# Editing a nanobody against a T9SS type A sorting domain-containing protein

The target was a T9SS type A sorting domain-containing protein from Ignavibacteria.

Target sequence: MNFRYITDTLLIAQQIFVQGETNIINEVKGSTEIYSYSLSQNYPNPFNSSTTINFSVHKESDVNLSIYNLLGELISTLVNEQKKPGHYEYEFNASDLSSGIYLYSIKAGSFMKIKKMVLLR

Starting nanobody, numbered sequentially rather than by an antibody scheme: EVQLVESGGGLVQAGGSLRLSCAASGSTVNGDVTRWYRQAPGKQRELVASIIFGIFPGYVDSVKGRFTISRDNAENTLYLQMNSLKPEDTAVYYCWDQEDPFTGNYYWGQGTQVTVSS

In silico complex, binder last:
Amino acid sequence: MNFRYITDTLLIAQQIFVQGETNIINEVKGSTEIYSYSLSQNYPNPFNSSTTINFSVHKESDVNLSIYNLLGELISTLVNEQKKPGHYEYEFNASDLSSGIYLYSIKAGSFMKIKKMVLLR
Amino acid sequence: EVQLVESGGGLVQAGGSLRLSCAASGSTVNGDVTRWYRQAPGKQRELVASIIFGIFPGYVDSVKGRFTISRDNAENTLYLQMNSLKPEDTAVYYCWDQEDPFTGNYYWGQGTQVTVSS
């Protein structure tokens, strides 16, 4: 009865059956394995002035992505909003920070992770 | 309404140990970022230690190796184990808890006195 995991498959199948009517519709392929919760190591790392942080969201969630110093003081909040399932990429600009180790953390629903990044100026 | 209540302060000889506790009263406390601060007489309140997600601690240099911050997520209790105490550790110790990372609001405790005699 509850076939939400089938909805993406049915949507693809329905698109095939009616492709004579629809033009180009972005394919809605729910590859649920691609959209697990994750927080990747920043790249580049070490970094000089800016770095990219990637994360993924499995289910629609309120997401907070924040940067801290090693004392746990908040440096910046890059994300503080609801996100749909997907893969996301954010740039962190550290132009005003001193060289050192910084922390970045994600909270997405019940998923929580924290990693280190190294600023070398 | 959330209130943070510190306990475990007192008078101790230099070289001694104390364990501070901070418990929340009321409903759910976020607890994602929690900290200990201290304020010595005539000085500004200063950060001592913090812990993120109950698993990633940070310490100011003056207490590294002597103090250990920890959090029991099941009990929603923050701890500060203070070993090898020195007279310069004498202060009122405050716990701090971030209410919500989205709003930036936070709670302070009322403080507990730690006095280290030489």
């Amino acid at each position: 009865m509850n076939f939400r995991y089938i909805t993406d498959t049915l949507l693809i199948a329905q698109q095939i059956f009616v492709q004579g009517e629809t033009n180009i519709i972005n394919e809605v392929k729910g590859s649920t394995e691609i959209y697990s919760y994750s927080l990747s190591q920043n790249y580049p790392n070490p970094f000089n002035s800016s770095t990219t942080i990637n994360f993924s969201v499995h289910k629609e969630s309120d997401v907070n992505l924040s940067i801290y110093n090693l004392l746990g003081e908040l440096i910046s909040t890059l994300v503080n909003e609801q996100k749909k399932p997907g893969h996301y990429e954010y740039e962190f600009n550290a132009s005003d920070l001193s060289s050192g180790i910084y922390l970045y953390s994600i909270k997405a629903g019940s998923f929580m992770k924290i990693k280190k990044m190294v600023l070398l100026r | 309404e959330v209130q943070l209540v510190e306990s475990g302060g007192g008078l101790v000889q230099a070289g001694g140990s104390l364990r501070l506790s901070c418990a929340a009263s009321g409903s759910t406390v976020n607890g994602d970022v929690t900290r200990w601060y201290r304020q010595a007489p005539g000085k500004q309140r200063e950060l001592v230690a913090s812990i993120i997600f109950g698993i990633f601690p940070g310490y100011v240099d003056s207490v590294k190796g002597r103090f250990t911050i920890s959090r029991d997520n099941a009990e929603n209790t923050l701890y500060l184990q203070m070993n090898s105490l020195k007279p310069e550790d004498t202060a009122v110790y405050y716990c701090w808890d971030q209410e919500d990372p989205f709003t930036g609001n936070y709670y302070w405790g009322q403080g507990t006195q730690v006095t280290v005699s030489s």

All structures and effects described here were computed, not determined by experiment.

## p.Arg35Phe, p.Pro101Phe and p.Phe102His

These three edits sent predicted binding far below that of the template, the best design so far. Binder Arg35 in CDR1 had hydrogen-bonded to the backbone of target Gly72, which phenylalanine's side chain cannot do. In CDR3, Pro101 had grazed target Asn64 and Asn80, while Phe102 lay against target Asp62, Val63 and Asn80. The variant could not be placed reliably, and no single edit could be blamed.

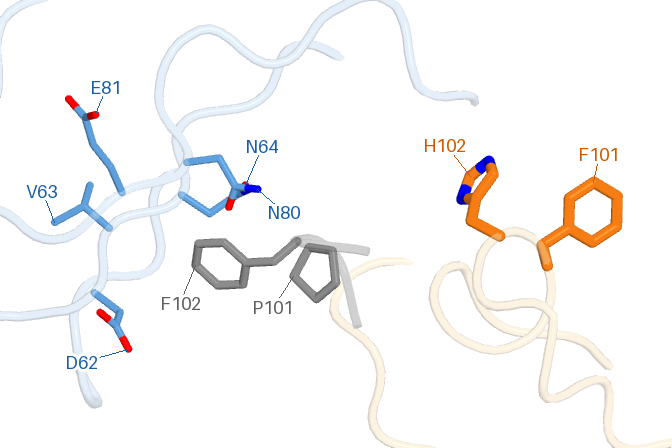
p.Phe102His and p.Pro101Phe overlaid on the template's pose near target Asp62, Val63, Asn64 and Asn80, with old side chains gray, new ones orange and target residues blue. In every panel, a dashed line is a polar contact in that particular model; the discussion ignores those that don't recur across predictions.

## p.Ile55Leu

When introduced into the binder, p.Ile55Leu was predicted to improve binding. Neither side chain at this CDR2 position touched the target steadily, but nearby Phe53 gained contact with target Lys113. Moving the side chain's branch point may have helped the loop settle. This variant became the template.

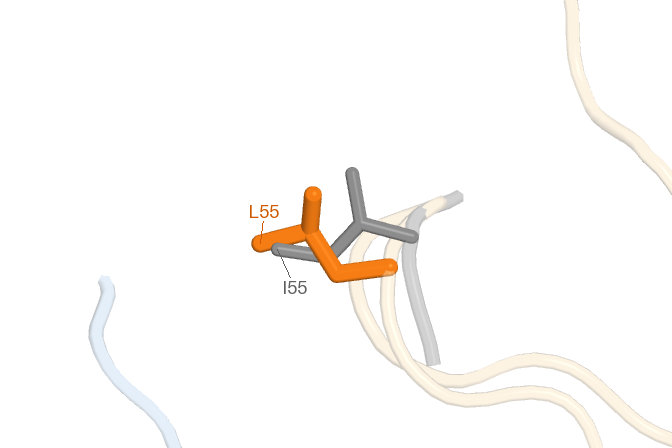
p.Ile55Leu, with no target residue close enough to draw.

## p.Ser50Glu, p.Phe53Trp and p.Tyr59Pro

The computed verdict on these CDR2 edits was strongly destabilizing for binding. Binder Ser50 had hydrogen-bonded to the backbone of target Leu71, which Tyr59 brushed, and Phe53 had rested on target Ser105, Ile106, Met112 and Lys113. No dependable pose emerged. Added charge, extra bulk or proline's constrained backbone could each have been responsible.

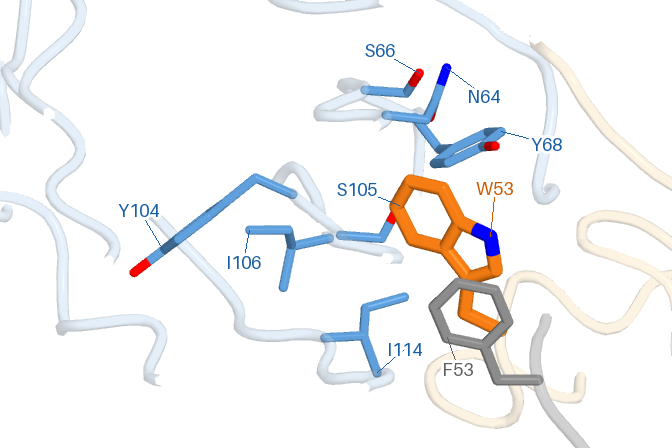
p.Phe53Trp overlaid on the template's pose near target Tyr68, Ser105, Ile106 and Ile114.

## p.Phe102Tyr

With p.Phe102Tyr, predicted binding fell sharply. Binder Phe102 had covered target Asp62, Val63, Asn80 and Glu81, its backbone hydrogen-bonding to Asn80. Tyrosine instead hydrogen-bonded to target Asn64 and lay against Asn64, Thr77 and Asn80. Elsewhere, binder Asp32 lost its packing against target Lys107. The added hydroxyl apparently moved the ring from its seat, at a cost the new bond did not repay.

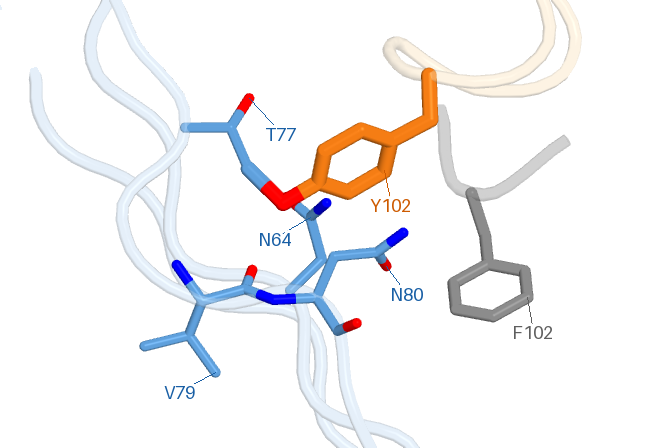
p.Phe102Tyr near target Asn64, Thr77 and Asn80, with the template overlaid on the new pose.

## p.Val29Ser, p.Phe56Trp and p.Asp100Asn

Introduced together, these edits had little effect on predicted binding. In CDR2, Trp56 met the same target residues as Phe56: Leu103, Ile114 and Lys116. That largely hydrophobic patch seemed to have room for either ring. Binder position 29 remained out of contact, and Asn100 lost only a faint touch on target Lys107. The template was kept.

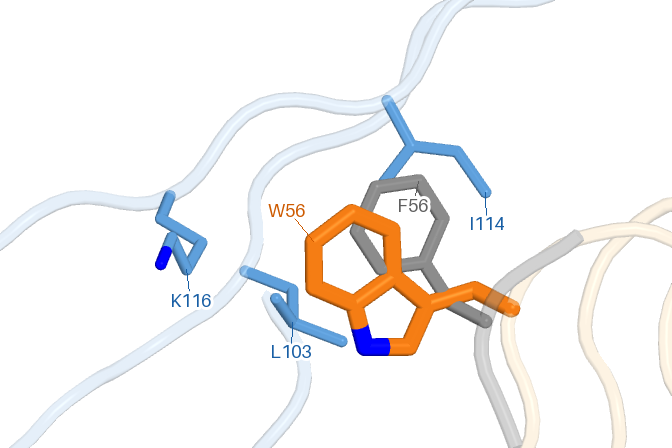
p.Phe56Trp beside target Leu103, Ile114 and Lys116.

## p.Asn105Leu

The CDR3 edit p.Asn105Leu was judged neutral for predicted binding. Neither residue made lasting contact with the target, so the added hydrophobic surface presumably had nothing to bury itself against. It was not carried forward.

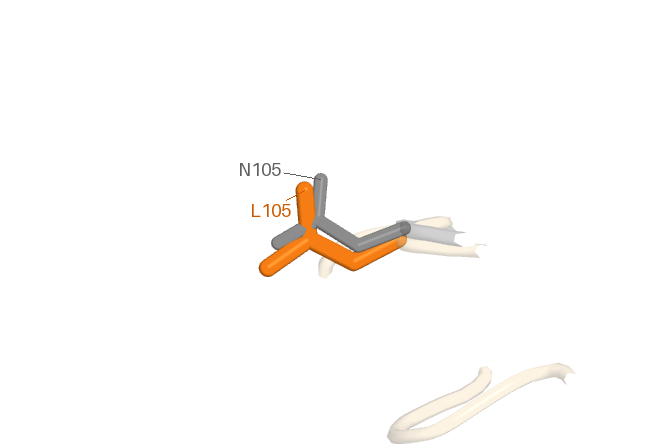
p.Asn105Leu, with no target residue near enough to show.

## p.Phe53Tyr

Predicted binding was far lower with p.Phe53Tyr than with the template. The binder's ring kept target Ile106 and Met112 but traded Ser105 and Lys113 for Lys107 and Ile114. The contacts alone did not explain so large a drop, though a hydroxyl may have been costly to accommodate on these strands.

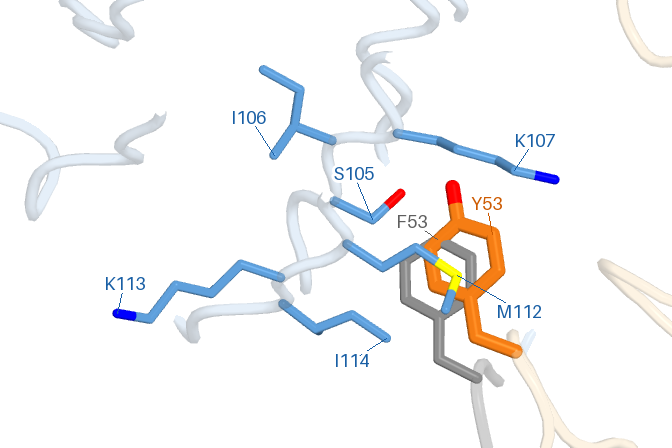
p.Phe53Tyr among target Ser105, Ile106, Lys107, Met112, Lys113 and Ile114.

## p.Asn30His, p.Ser50His and p.Phe53Trp

When placed in the binder, this trio was predicted to impair binding severely, and its pose was uncertain. Binder Asn30 had made no stable contact. Both CDR2 edits, however, put larger side chains where the template already met the target, at Leu71 and around Ile106 and Met112. Crowding was plausible, but the edits were not separated.

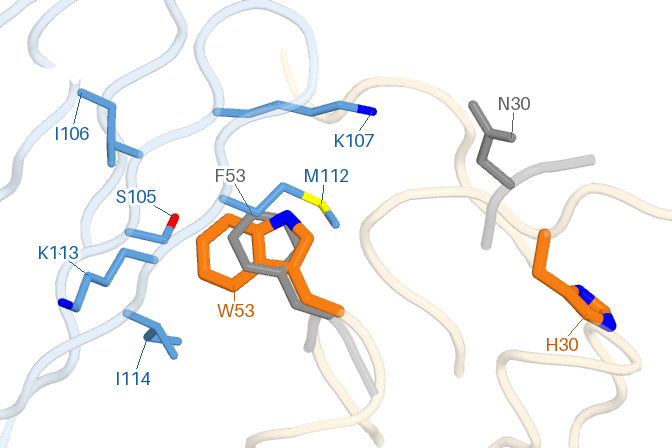
p.Phe53Trp and p.Asn30His overlaid on the template's pose, with target Ser105, Ile106, Met112 and Lys113.

## p.Phe102Ser

The modelled verdict on p.Phe102Ser was heavily destabilizing for binding. The binder's serine only skimmed target Asn80, leaving the ring's former seat on Asp62 and Val63 empty. The pose moved, and binder Phe53 lost target Ile106 and Lys113. Phe102 thus appeared to steady the interface well beyond its own patch.

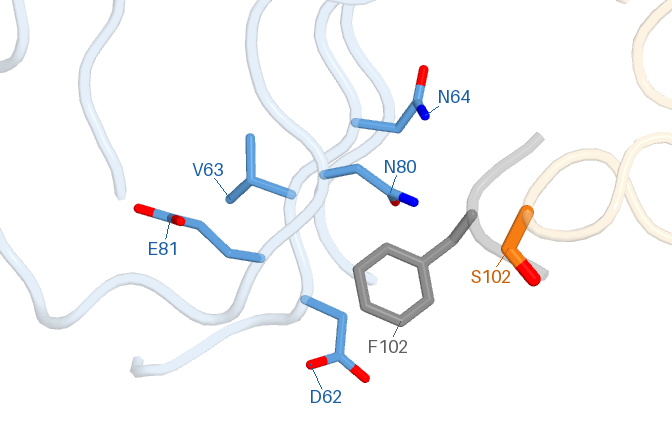
p.Phe102Ser near target Asp62, Val63, Asn80 and Glu81.

## p.Phe53Ile

With p.Phe53Ile, predicted binding dropped steeply. Isoleucine reached target Lys107 and Met112 but not Ser105, Ile106 or Lys113. Despite gains elsewhere, binder Asp32 lost its packing on target Lys107, and framework Leu47 parted from target Glu73. Hydrophobicity alone seemed insufficient without the flat ring.

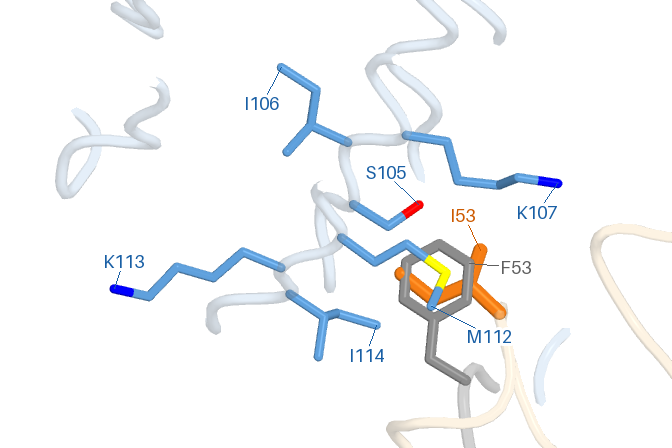
p.Phe53Ile near target Ser105, Ile106, Lys107 and Met112.

## p.Phe56Ser

Introducing p.Phe56Ser was predicted to weaken binding greatly, and no trustworthy pose was found. The binder's ring had covered target Leu103, Ile114 and Lys116. A small polar residue probably left this patch exposed, whereas tryptophan had covered it just as phenylalanine did.

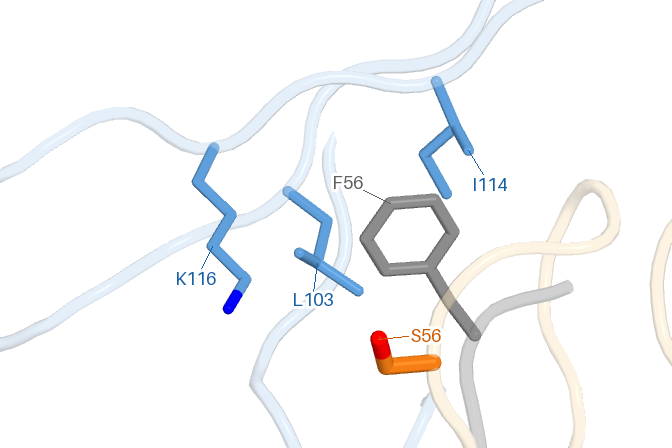
p.Phe56Ser overlaid on the template's pose beside target Leu103, Ile114 and Lys116.

## p.Pro101Ile

The change p.Pro101Ile came out as stabilizing for predicted binding. Like the template's proline, isoleucine lay against target Asn64 and Lys107. Binder Phe102 exchanged its packing on target Asn80 and Glu81 for Asn64 and Lys107, and Phe53 moved from target Lys113 to Lys107. Releasing proline's constraint may have let hydrophobic side chains gather around the lysine's long aliphatic stem. This variant became the template.

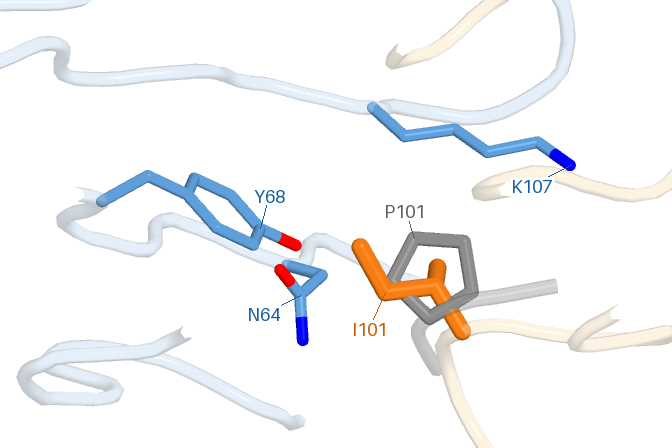
p.Pro101Ile beside target Asn64, Tyr68 and Lys107.

## p.Asp32Glu, p.Ser50Ala and p.Phe53Met

These edits put predicted binding far below the template's. Binder Asp32 had formed a salt bridge with target Lys107, but the longer glutamate lay on Met112 instead. Ala50 touched target Leu71 without serine's hydrogen bond, and Met53 retained only target Met112 and Ile114. In the altered pose, binder Asp100 took over the salt bridge, apparently without making up for the combined losses.

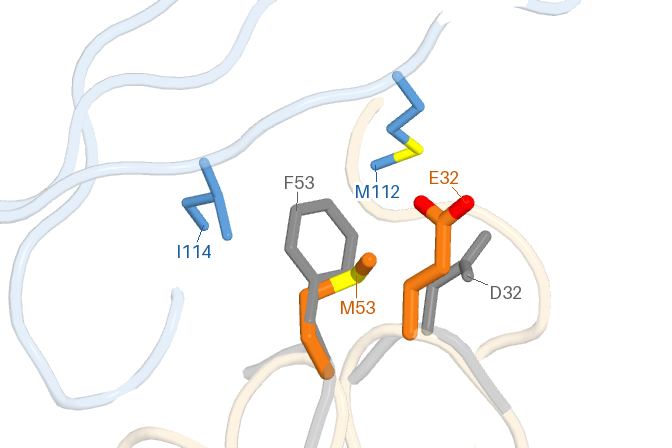
p.Phe53Met and p.Asp32Glu near target Met112 and Ile114, with the template overlaid on the new pose.

## p.Val33Phe, p.Arg35Tyr and p.Ile101Tyr

When added to the binder, these edits were predicted to damage binding badly, leaving no credible pose. Binder Val33 had touched target Tyr68, Arg35 had bonded to target Gly72, and Ile101 had met target Asn64 and Lys107. Aromatic rings at all three positions may have overfilled the interface, though their individual effects were unknown.

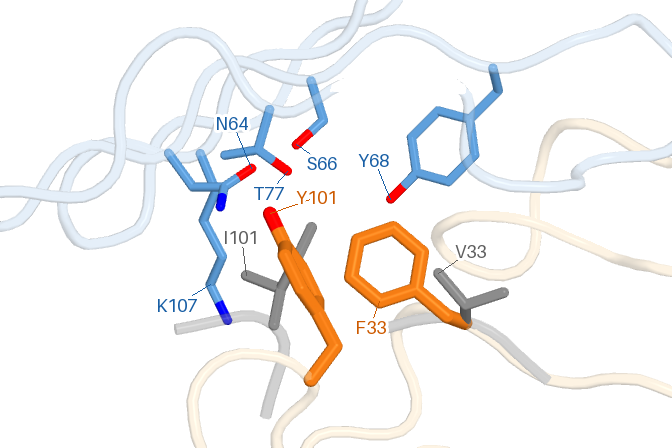
p.Ile101Tyr and p.Val33Phe overlaid on the template's pose near target Asn64, Tyr68 and Lys107.

## p.Phe102Trp

The computed verdict on p.Phe102Trp was strongly destabilizing for binding. Tryptophan kept target Asn64 and Lys107 and reached Met112, but gave up Asp62, Val63 and the backbone bond to Asn80. The binder repositioned, breaking its Asp32 salt bridge to target Lys107. With tyrosine and serine also faring poorly, this site seemed to select for phenylalanine's particular size and shape.

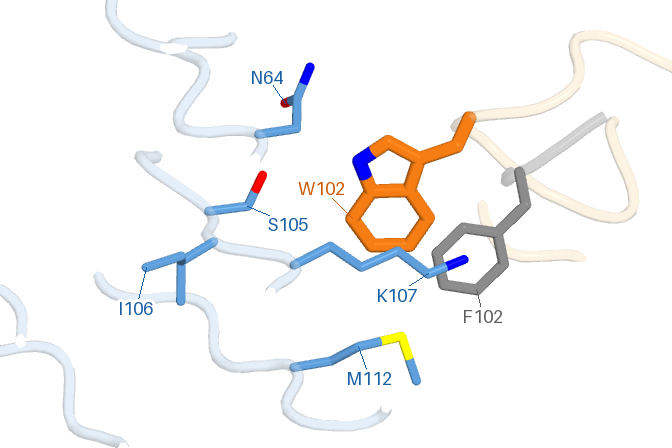
p.Phe102Trp near target Asn64, Lys107 and Met112, with the template overlaid on the new pose.

## p.Val33Gln

With p.Val33Gln in CDR1, predicted binding stayed about level. The binder exchanged valine's contact with target Tyr68 for a hydrogen bond from glutamine to the backbone of target Gly72. Binder Phe56 also lost target Leu70. Gains and losses appeared to cancel, and the template stood.

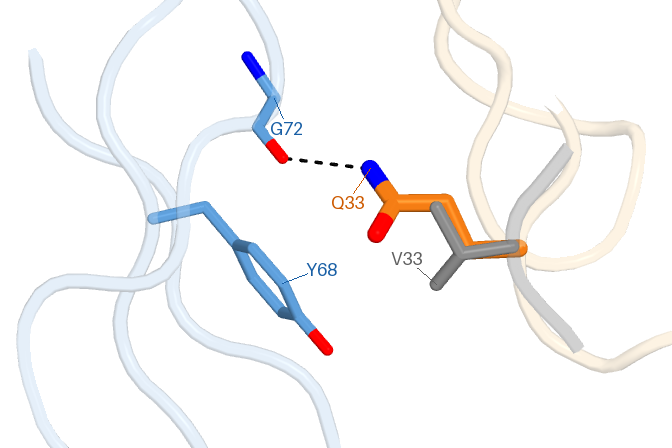
p.Val33Gln beside target Tyr68 and Gly72.

## p.Arg35Asn

Once in the binder, p.Arg35Asn was predicted to impair binding. The hydrogen bond to the backbone of target Gly72 disappeared, as did the contact between binder Phe56 and target Leu70. Asparagine can donate hydrogen bonds but was probably too short to reach this loop.

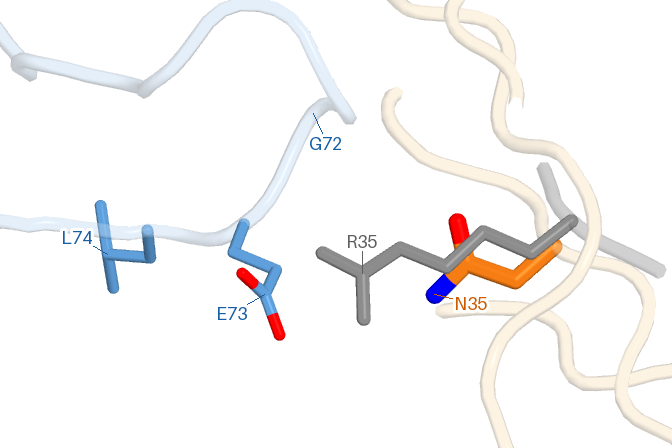
p.Arg35Asn near target Gly72, Glu73 and Leu74.

## p.Val33Gln, p.Phe56Trp and p.Asp100Asn

This combination was judged stabilizing for predicted binding and became the template. Binder Gln33 again bonded to the backbone of target Gly72. Trp56 held target Leu103, Ile114 and Lys116 but not Leu70, and position 100 had no stable contact before or after. Each edit had appeared in a neutral variant, so the gain may have depended on their combination or on Ile101, absent when the latter two were first tried. The contacts did not settle this.

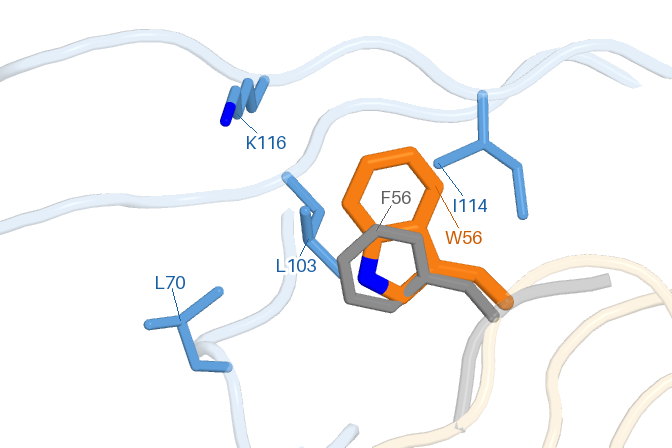
p.Phe56Trp with target Leu70, Leu103, Ile114 and Lys116.

## p.Gly58Asn

Predicted binding fell far below the template's with p.Gly58Asn. Binder Gly58 in CDR2 had only grazed target Leu70, whereas asparagine pressed against Leu70 and Leu71. The extra contact did not help, perhaps because a polar amide crowded these leucines or because the binder's backbone needed glycine's flexibility.

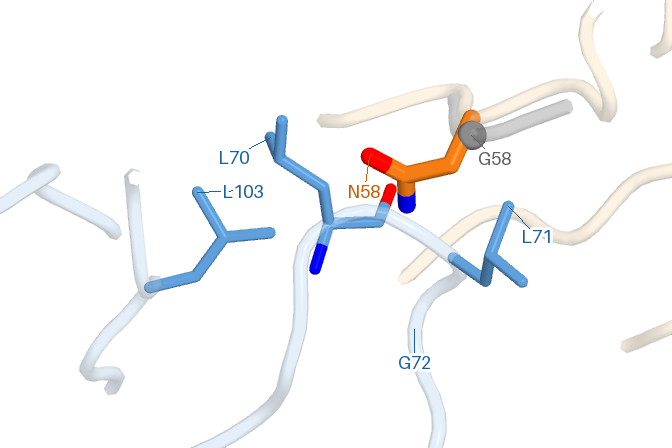
p.Gly58Asn beside target Leu70, Leu71, Gly72 and Leu103.

## The final design and what the target favored

The best design carried p.Val33Gln, p.Ile55Leu, p.Phe56Trp, p.Asp100Asn and p.Pro101Ile. Its predicted binding was far better than the starting nanobody's, and its interface was modelled with confidence.

Final sequence: EVQLVESGGGLVQAGGSLRLSCAASGSTVNGDQTRWYRQAPGKQRELVASIIFGLWPGYVDSVKGRFTISRDNAENTLYLQMNSLKPEDTAVYYCWDQENIFTGNYYWGQGTQVTVSS

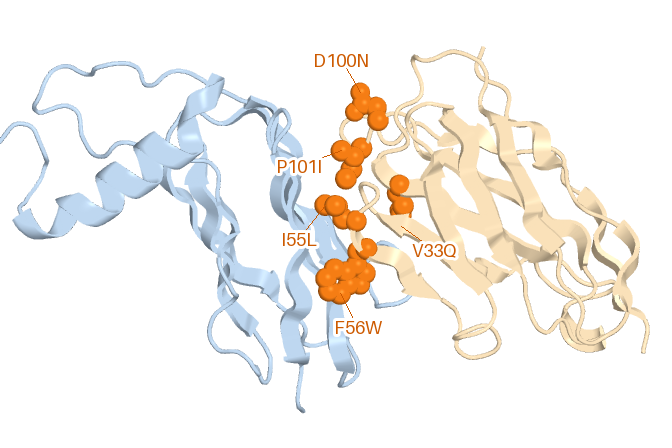
The final complex, with the target pale blue, the binder pale orange and side chains that differ from the start shown as orange spheres.

On the target's strands, the predictions favored phenylalanine at binder position 53, over target Ile106 and Met112, and at 102, over target Asp62 and Val63. Binder position 56 suited either phenylalanine or tryptophan against target Leu103, Ile114 and Lys116. Aliphatic binder residues filled in around them: Ile52 on target Tyr68 and Ile114, Leu55 on Met112, and Ile101 on Asn64 and Lys107.

At the target's loop, the favored design offered hydrogen bonds to the backbone, from binder Gln33 and Arg35 to Gly72 and from Ser50 to Leu71. Binder Leu47 lay on target Leu71 and Glu73, while Asp32 paired with target Lys107 on the strands. Ser50 and Asp32 were never edited alone, so their importance was less certain.

The predictions argued against replacing binder Phe53 or Phe102, even with tyrosine, as well as against shrinking residue 56, shortening Arg35 or giving Gly58 a side chain such as asparagine's.